Client: My target is an ester cyclase: MSTDENKLLVRDFVGRVINDRDLDAAHTYVAEDVVEQVPFPGQGPGLSGLKDVLRGLFVAFPDMHWTIDEQMAEADKVLTRFTWTGTHDGEFFGVPASGRTVSVWGMVIDRIEHGRIKDTRILMDALGLMRQVGA

My starting design is an antibody Fv: VH: QVQLVQSGAEVKKPGASVKVSCKAFGYKFKGYRIHWVRQAPGQGLEWVGWIRPYSGDTNYAQKFQGRVTMTRDTSISTAYMELSRLRSDDTAVYYCARSEDPLARFDIWGQGTMVTVSS VL: DIQMTQSPSSVSASVGDRVTIACRASESIYNRLNWYQQRPGKAPQLLIYAASNLESGVPSRFSGSGSGTDFTLTINSLQPEDFATYYCQQHLRLPLTFGGGTKLEIK

Structure prediction before any mutation:
């Protein structure tokens, strides 16, 4: 796939799976054996681990929305800079719902193999997130 | 300039089908969702559904499920809405509108296509 | 489905007046509410997104406020071009739903 096609794949993944909360479609975008190089605490392996993390975020932030701010691509990799917003309306890592609005920025590098995300590494402003929820 | 241009007005009999086109200009068609919204004469706005041009994935309001089909041709940056088994209460202006995923804020609208269903 | 209720259904006002239009959701939609203006014979145009953010190019006399279930569009110092129909729209969940509209008429 071209670098432009790889960017569109990642963009459609964010829109459908994360923003529309269509976890059943995740296998269209992500390899079953995907490797997350920077897992969330307690994240299990593969696609099922990724879906579990997303499920937890959807409960904690029922209005969660990811905006793609920019993308770059080279060879089989896509860098995506994003900002996500949400209202802390459910338990999040032991912190009970605070009702506070959050805005969290970050970056992800995804490697595309055979038309699917095969490995990924994410960095986000976790300190900023914890401050905003009052932890 | 960013715009959506729709096909012309249609007059149809009850039971027929109509296919409305919506051609995108001035932006990456695959990067934005296309929604269809209708407005009966003198009435408010009603969401019909959307299509994601990248994947072809669709979602239809339940009222239209089984009667509406949304498609696209990415080679000509055009979305389509086909509504079958038309009845007189399908008479409306049909708009296409784009949104960034998934804010569903409709920042660019087509000019509208009047579909009249009469015997 | 999330039902959106607008009030009033119509308002008569004069150039220079301040007008408020209310929109209520049947359940919390947080800040996931947009406002549109529709002039007669034209497609709707986006005014406000995420309850309070002014779309680029929209005059500053328009403002939005509210969260949860109760939202307000305010127009300060009405101009002749503001006489139109206004719609709220929720985008928290599918199906996307609109309020019934508020027609703003010249007095």
């Amino acid at each position: 796939m071209s670098t432009d096609e790889n960017k569109l794949l990642v963009r459609d993944f964010v829109g459908r799976v994360i923003n529309d909360r269509d976890l059943d479609a995740a296998h269209t975008y992500v390899a079953e054996d995907v490797v997350e190089q920077v897992p969330f605490p307690g994240q299990g392996p593969g696609l099922s681990g990724l879906k579990d993390v997303l499920r937890g975020l959807f409960v904690a932030f029922p209005d969660m929305h990811w905006t793609i701010d920019e993308q770059m691509a080279e060879a089989d990799k896509v860098l995506t800079r994003f900002t996500w917003t949400g209202t802390h309306d459910g338990e999040f890592f032991g912190v009970p719902a605070s009702g506070r609005t959050v805005s969290v920025w970050g970056m992800v590098i995804d490697r595309i193999e055979h038309g699917r995300i095969k490995d990924t590494r994410i960095l986000m402003d976790a300190l900023g997130l914890m401050r905003q929820v009052g932890a | 300039q960013v715009q959506l241009v729709q096909s012309g007005a249609e007059v149809k009999k009850p039971g027929a089908s109509v296919k409305v086109s919506c051609k995108a200009f001035g932006y990456k068609f695959k990067g934005y969702r296309i929604h269809w919204v209708r407005q009966a004469p003198g009435q408010g706005l009603e969401w019909v559904g959307w299509i994601r041009p990248y994947s072809g994935d669709t979602n239809y309001a339940q009222k239209f499920q089984g009667r509406v089909t949304m498609t696209r041709d990415t080679s000509i940056s055009t979305a389509y809405m086909e509504l079958s088994r038309l009845r007189s209460d399908d008479t409306a202006v049909y708009y296409c509108a784009r949104s960034e995923d998934p804010l569903a804020r409709f920042d660019i609208w087509g000019q509208g296509t009047m579909v009249t269903v009469s015997s | 489905d999330i039902q959106m209720t607008q009030s009033p259904s119509s308002v008569s006002a004069s150039v220079g007046d301040r007008v408020t239009i209310a929109c209520r959701a049947s359940e919390s939609i947080y800040n996931r509410l947009n406002w549109y203006q529709q002039r007669p014979g034209k497609a709707p145009q986006l005014l406000i997104y995420a309850a309070s953010n002014l779309e680029s190019g929209v005059p500053s006399r328009f403002s939005g406020s509210g969260s949860g279930t109760d939202f307000t569009l305010t127009i300060n110092s009405l101009q002749p071009e503001d006489f139109a129909t206004y719609y709220c729209q929720q985008h928290l969940r599918l199906p996307l739903t609109f309020g019934g509209g508020t027609k703003l008429e010249i007095k």

How does it sit on the target?

Consultant: Numbering runs sequentially along each chain, with H: for heavy, L: for light and no prefix for the target. The heavy chain mainly covers a helical surface. H:K30 and H:Y54 lie against L8, while salt bridges join H:R33 to D20, H:R52 to D12 and D20, and H:D57 to R16. H:P102 and H:L103 meet the target's H65, and L:Y30, L:R32 and L:L92 gather around the loop carrying D63. These structures and all the effects on binding are computed, not measured, so they may be mistaken.

Client: What does H:Y54D do?

Consultant: The tyrosine, in CDR-H2, rests on L8, L9 and D12 and hydrogen-bonds to the L9 backbone. The predicted effect is strongly negative, with no reliable placement of the antibody. Aspartate probably covers the leucines poorly and is repelled by D12.

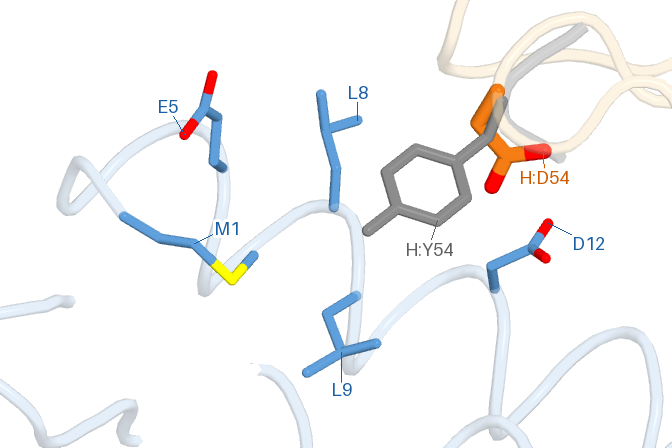
H:Y54D overlaid on the parent's pose near M1, E5, L8, L9 and D12, with the old side chain gray, the new one orange and target residues blue. Dashes in these pictures mark polar contacts in a single prediction; the text follows the consensus of the predictions, so the two can differ.

Client: And H:Y54F, removing only that tyrosine's hydroxyl?

Consultant: This variant is predicted to bind better and becomes the parent for further changes. Phenylalanine gives up the hydrogen bond but lies against M1, E5, L8 and L9, a largely greasy patch that seems to suit a nonpolar ring. Elsewhere, H:R33 gains a hydrogen bond to the G15 backbone, and H:D57 one to Y29.

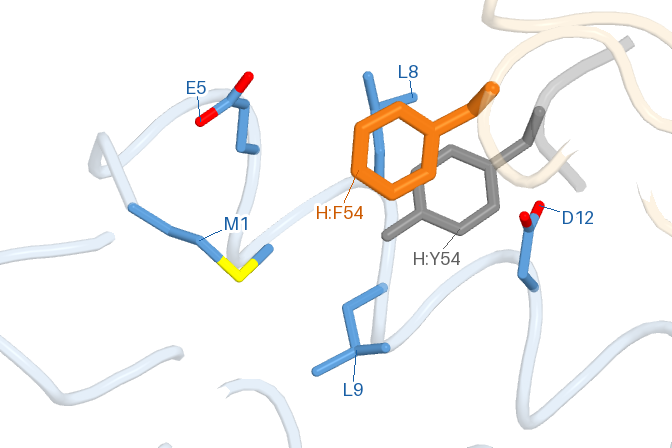
H:Y54F beside M1, E5, L8, L9 and D12.

Client: What about H:R52L with L:R32M?

Consultant: In the parent, H:R52 touches G15 and forms a salt bridge with D12, while L:R32 touches H65 and hydrogen-bonds to the D63 backbone. The pair is expected to hurt badly. No dependable pose emerges; the loss of both polar links may be responsible, but their shares cannot be separated.

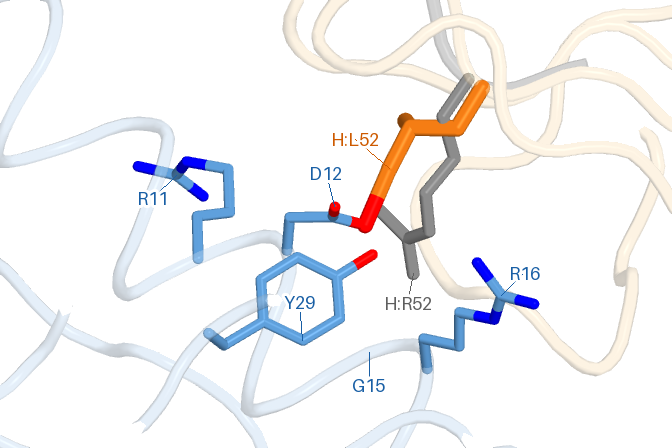
H:R52L among R11, D12, G15, R16 and Y29.

Client: Suppose H:R52K comes with H:R33Q.

Consultant: Besides the arginine at D12, this replaces the one that pairs with D20 and bonds to the G15 backbone. It is predicted to impair binding severely, leaving the contacts uncertain. Glutamine cannot form the D20 salt bridge, and lysine may not reproduce arginine's reach.

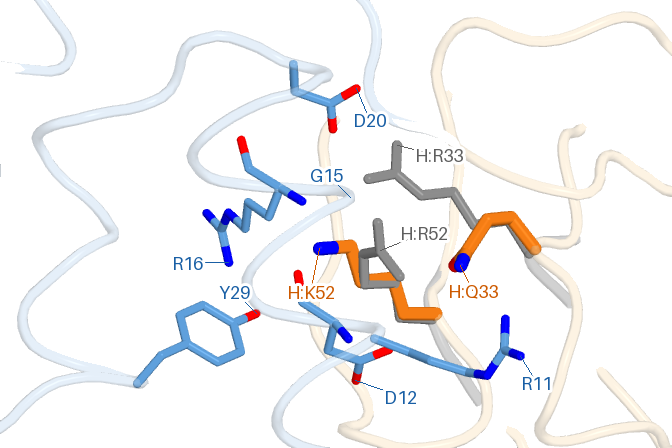
H:R52K and H:R33Q overlaid on the parent's pose near D12, G15, R16 and D20.

Client: How do L:L92Q and L:L94V fare?

Consultant: These CDR-L3 leucines rest against D63 and D20, respectively. The variant is predicted to bind worse. L:Q92 hydrogen-bonds to the P62 backbone and, through its own backbone, to R21, but L:V94 has no lasting contact. The new bonds apparently fail to repay the lost packing.

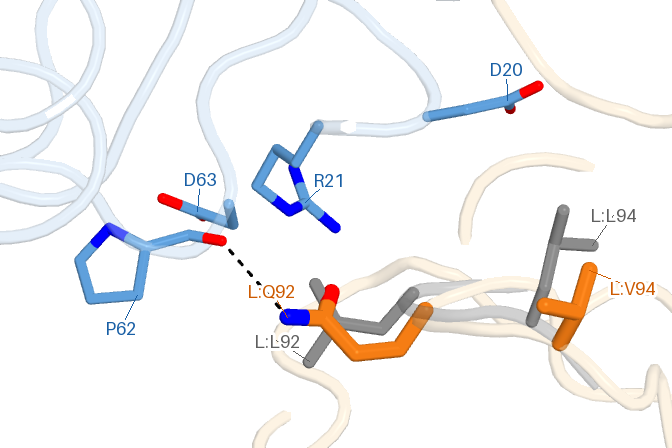
L:L92Q and L:L94V with D20, R21, P62 and D63.

Client: What happens with H:F54H and H:D57G?

Consultant: H:F54 covers the patch around L8 and L9, and H:D57 pairs with R16 and hydrogen-bonds to Y29. Replacing both is expected to reduce affinity sharply, and no clear pose results. Histidine is more polar and glycine has no side chain, so both sites plausibly suffer.

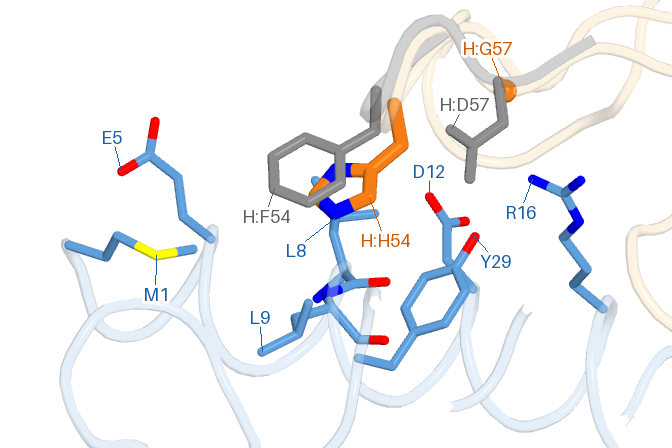
H:F54H and H:D57G overlaid on the parent's pose near L8, L9, R16 and Y29.

Client: And H:K30V plus H:R33H, in CDR-H1?

Consultant: The lysine leans on L8, and the arginine holds D20 and the G15 backbone. The predicted effect is very negative, with the binding geometry unresolved. Histidine, shorter and mostly neutral, is probably a poor partner for D20, though the valine may also contribute.

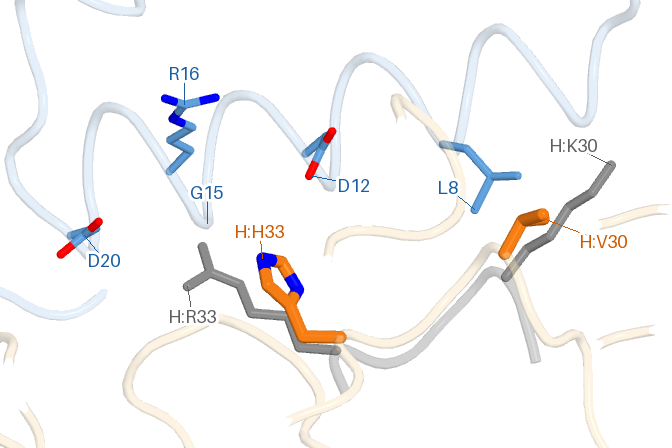
H:R33H and H:K30V with L8, D12, G15, R16 and D20.

Client: What of H:S55D with L:R93Y?

Consultant: The serine hydrogen-bonds to D12. The arginine bonds to the P62 backbone, though it sits near the similarly charged R21. This variant is predicted to bind far worse and cannot be placed reliably. An acid beside D12 may cost more than any relief of repulsion at R21 returns.

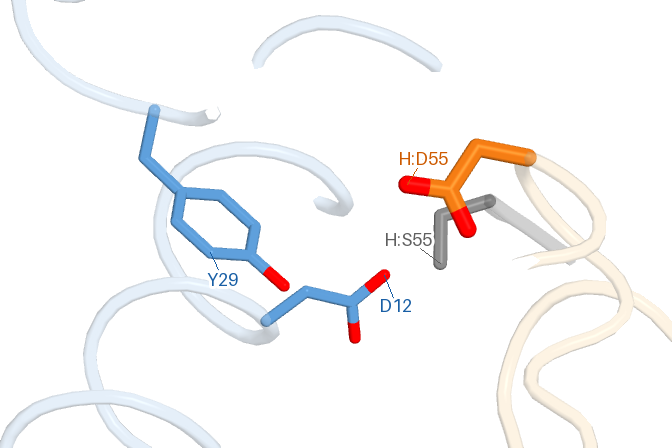
H:S55D beside D12 and Y29.

Client: How about H:R52I with H:A104Y?

Consultant: H:R52 has its D12 salt bridge and G15 contact, while H:A104, in CDR-H3, makes no consistent contact. Together the changes are predicted to improve binding greatly, and both carry forward. H:Y104 lies against D20 and hydrogen-bonds to it, whereas H:I52 only grazes D12, R16 and Y29. Hydrogen bonds from H:R33, H:S55 and H:D57 drop away. The tyrosine's added reach may outweigh those losses, but neither change is seen alone.

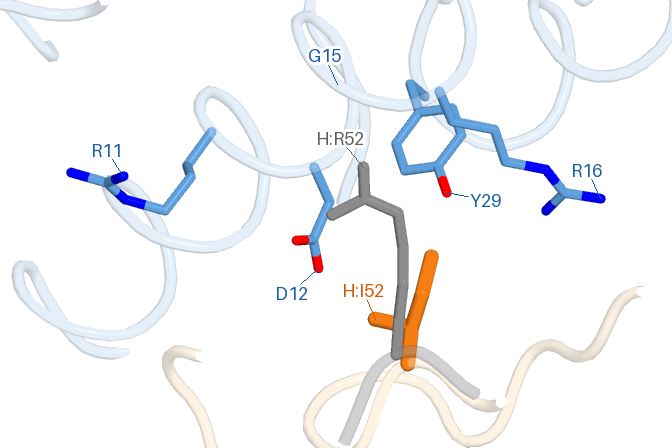
H:R52I among R11, D12, G15, R16 and Y29.

Client: What do L:Y30R and L:R32K do to this parent?

Consultant: L:Y30 spreads across P62, D63, T87 and D89, hydrogen-bonding to D89, and L:R32 bonds to the D63 backbone. The changes are expected to hurt considerably, and no trustworthy pose remains. Positive charge near these acids seems no substitute for the original side chains' shapes.

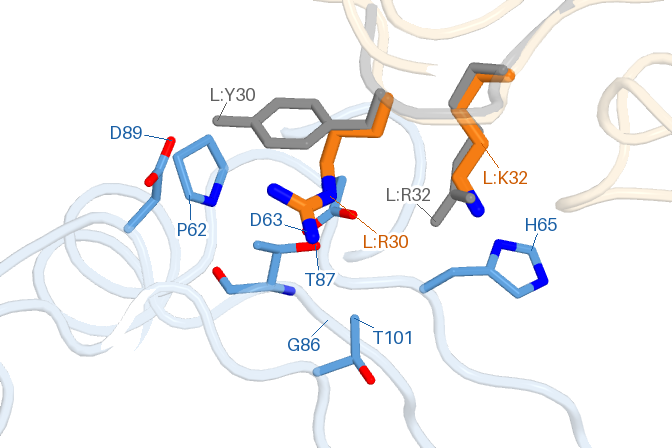
L:Y30R and L:R32K overlaid on the parent's pose near P62, D63, H65, T87 and D89.

Client: And H:G31E together with H:W50Q?

Consultant: The glycine has no regular partner, and the tryptophan lies against R16. This combination is expected to enhance affinity and becomes the parent. H:Q50 hydrogen-bonds to D20, and the H:E31 backbone to R11. In addition, H:K30 gains a salt bridge with E5, H:R33 regains its G15 bond, and H:I52 settles against R16. The benefit may come from a better fit along the whole helical surface.

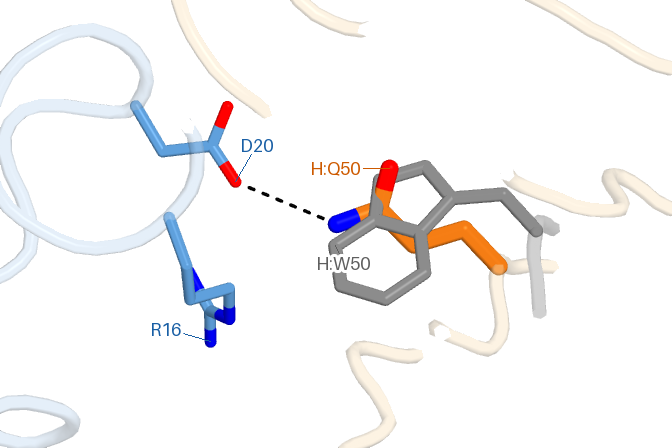
H:W50Q beside R16 and D20.

Client: What does H:F54K do?

Consultant: The ring still contacts M1, E5, L8 and L9. Lysine there is predicted to impair binding. It keeps E5, L8 and L9 but loses M1, suggesting that a flexible, charged chain covers this patch less well.

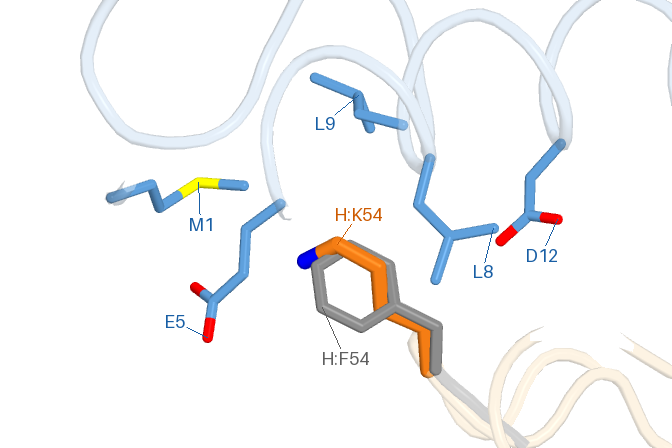
H:F54K with M1, E5, L8, L9 and D12.

Client: How about H:P102Q and H:Y104N?

Consultant: The proline touches H65, and the tyrosine hydrogen-bonds to D20. Predicted binding is about the same, so the parent stays. H:Q102 bonds to N19 and meets I68, while H:N104 merely brushes D20 and H:Q50 loses its bond there. Gains and losses may cancel.

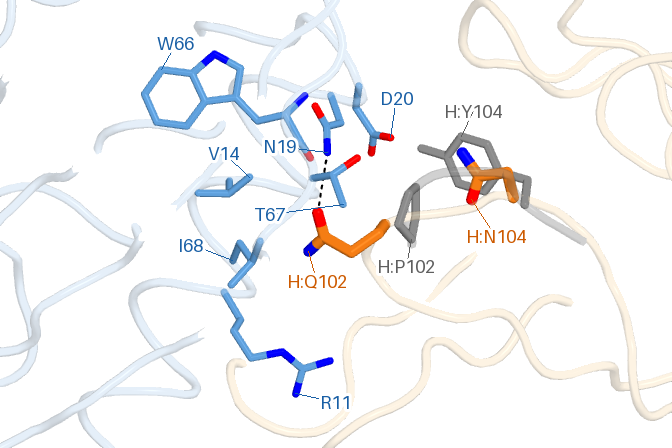
H:P102Q and H:Y104N near V14, N19, D20 and I68.

Client: And H:R33K with H:N59R?

Consultant: H:R33 engages D20 and the G15 backbone, while H:N59 only skims R16 and D22. The predicted effect is roughly neutral, and neither change is kept. H:K33 retains the D20 salt bridge without the G15 bond. H:R59 pairs with D22 but approaches the positive R16, which perhaps offsets that gain.

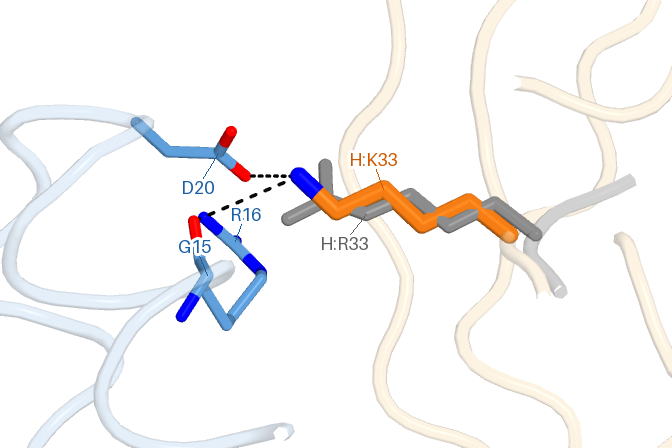
H:R33K beside G15, R16 and D20.

Client: What about H:I52K with L:Y30M?

Consultant: The isoleucine sits against D12 and R16, and the tyrosine spans P62, D63, T87 and D89. The variant is predicted to bind much worse, with no settled pose. Lysine may be repelled by R16, and methionine lacks both the ring and the hydroxyl for D89; either could be responsible.

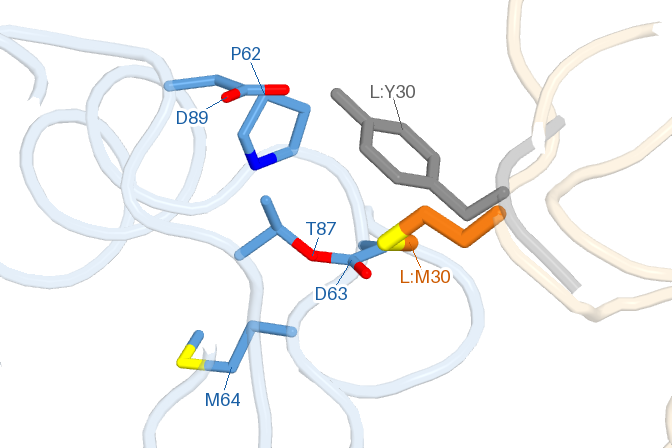
L:Y30M overlaid on the parent's pose near P62, D63, M64, T87 and D89.

Client: Which design comes out best overall?

Consultant: The one carrying H:G31E, H:W50Q, H:R52I, H:Y54F and H:A104Y. It is predicted to bind far better than the start, and its interface is modelled with confidence: VH: QVQLVQSGAEVKKPGASVKVSCKAFGYKFKEYRIHWVRQAPGQGLEWVGQIIPFSGDTNYAQKFQGRVTMTRDTSISTAYMELSRLRSDDTAVYYCARSEDPLYRFDIWGQGTMVTVSS VL: DIQMTQSPSSVSASVGDRVTIACRASESIYNRLNWYQQRPGKAPQLLIYAASNLESGVPSRFSGSGSGTDFTLTINSLQPEDFATYYCQQHLRLPLTFGGGTKLEIK

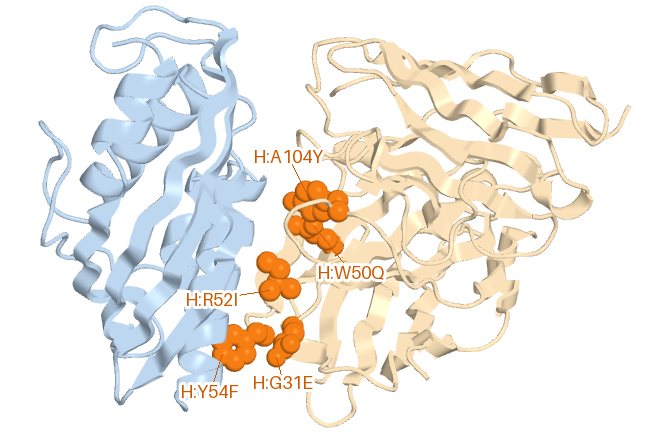
The whole final complex, with the target pale blue, the binder pale orange and side chains that differ from the start as orange spheres.

Client: So what does this target want from a binder?

Consultant: The predictions favor a nonpolar ring, H:F54, on the patch around M1, L8 and L9. That is the clearest lesson, because single changes isolate it: tyrosine and lysine do worse, and aspartate far worse.

The rest is inferred from paired changes. Around D20, the predictions favor a positive residue, H:R33 or possibly lysine, supported by hydrogen-bonding side chains such as H:Q50 and H:Y104. Near R16 they favor the acidic H:D57 and accept the hydrophobic H:I52, so a salt bridge to D12 appears dispensable. On the light chain, they favor keeping the aromatic L:Y30 across the target's loops, L:R32 at the D63 backbone, and the packing of L:L92 and L:L94.

They argue against acids next to D12, neutral replacements for H:R33, lysine in place of H:I52, and trading broad packing for charge or hydrogen bonds alone.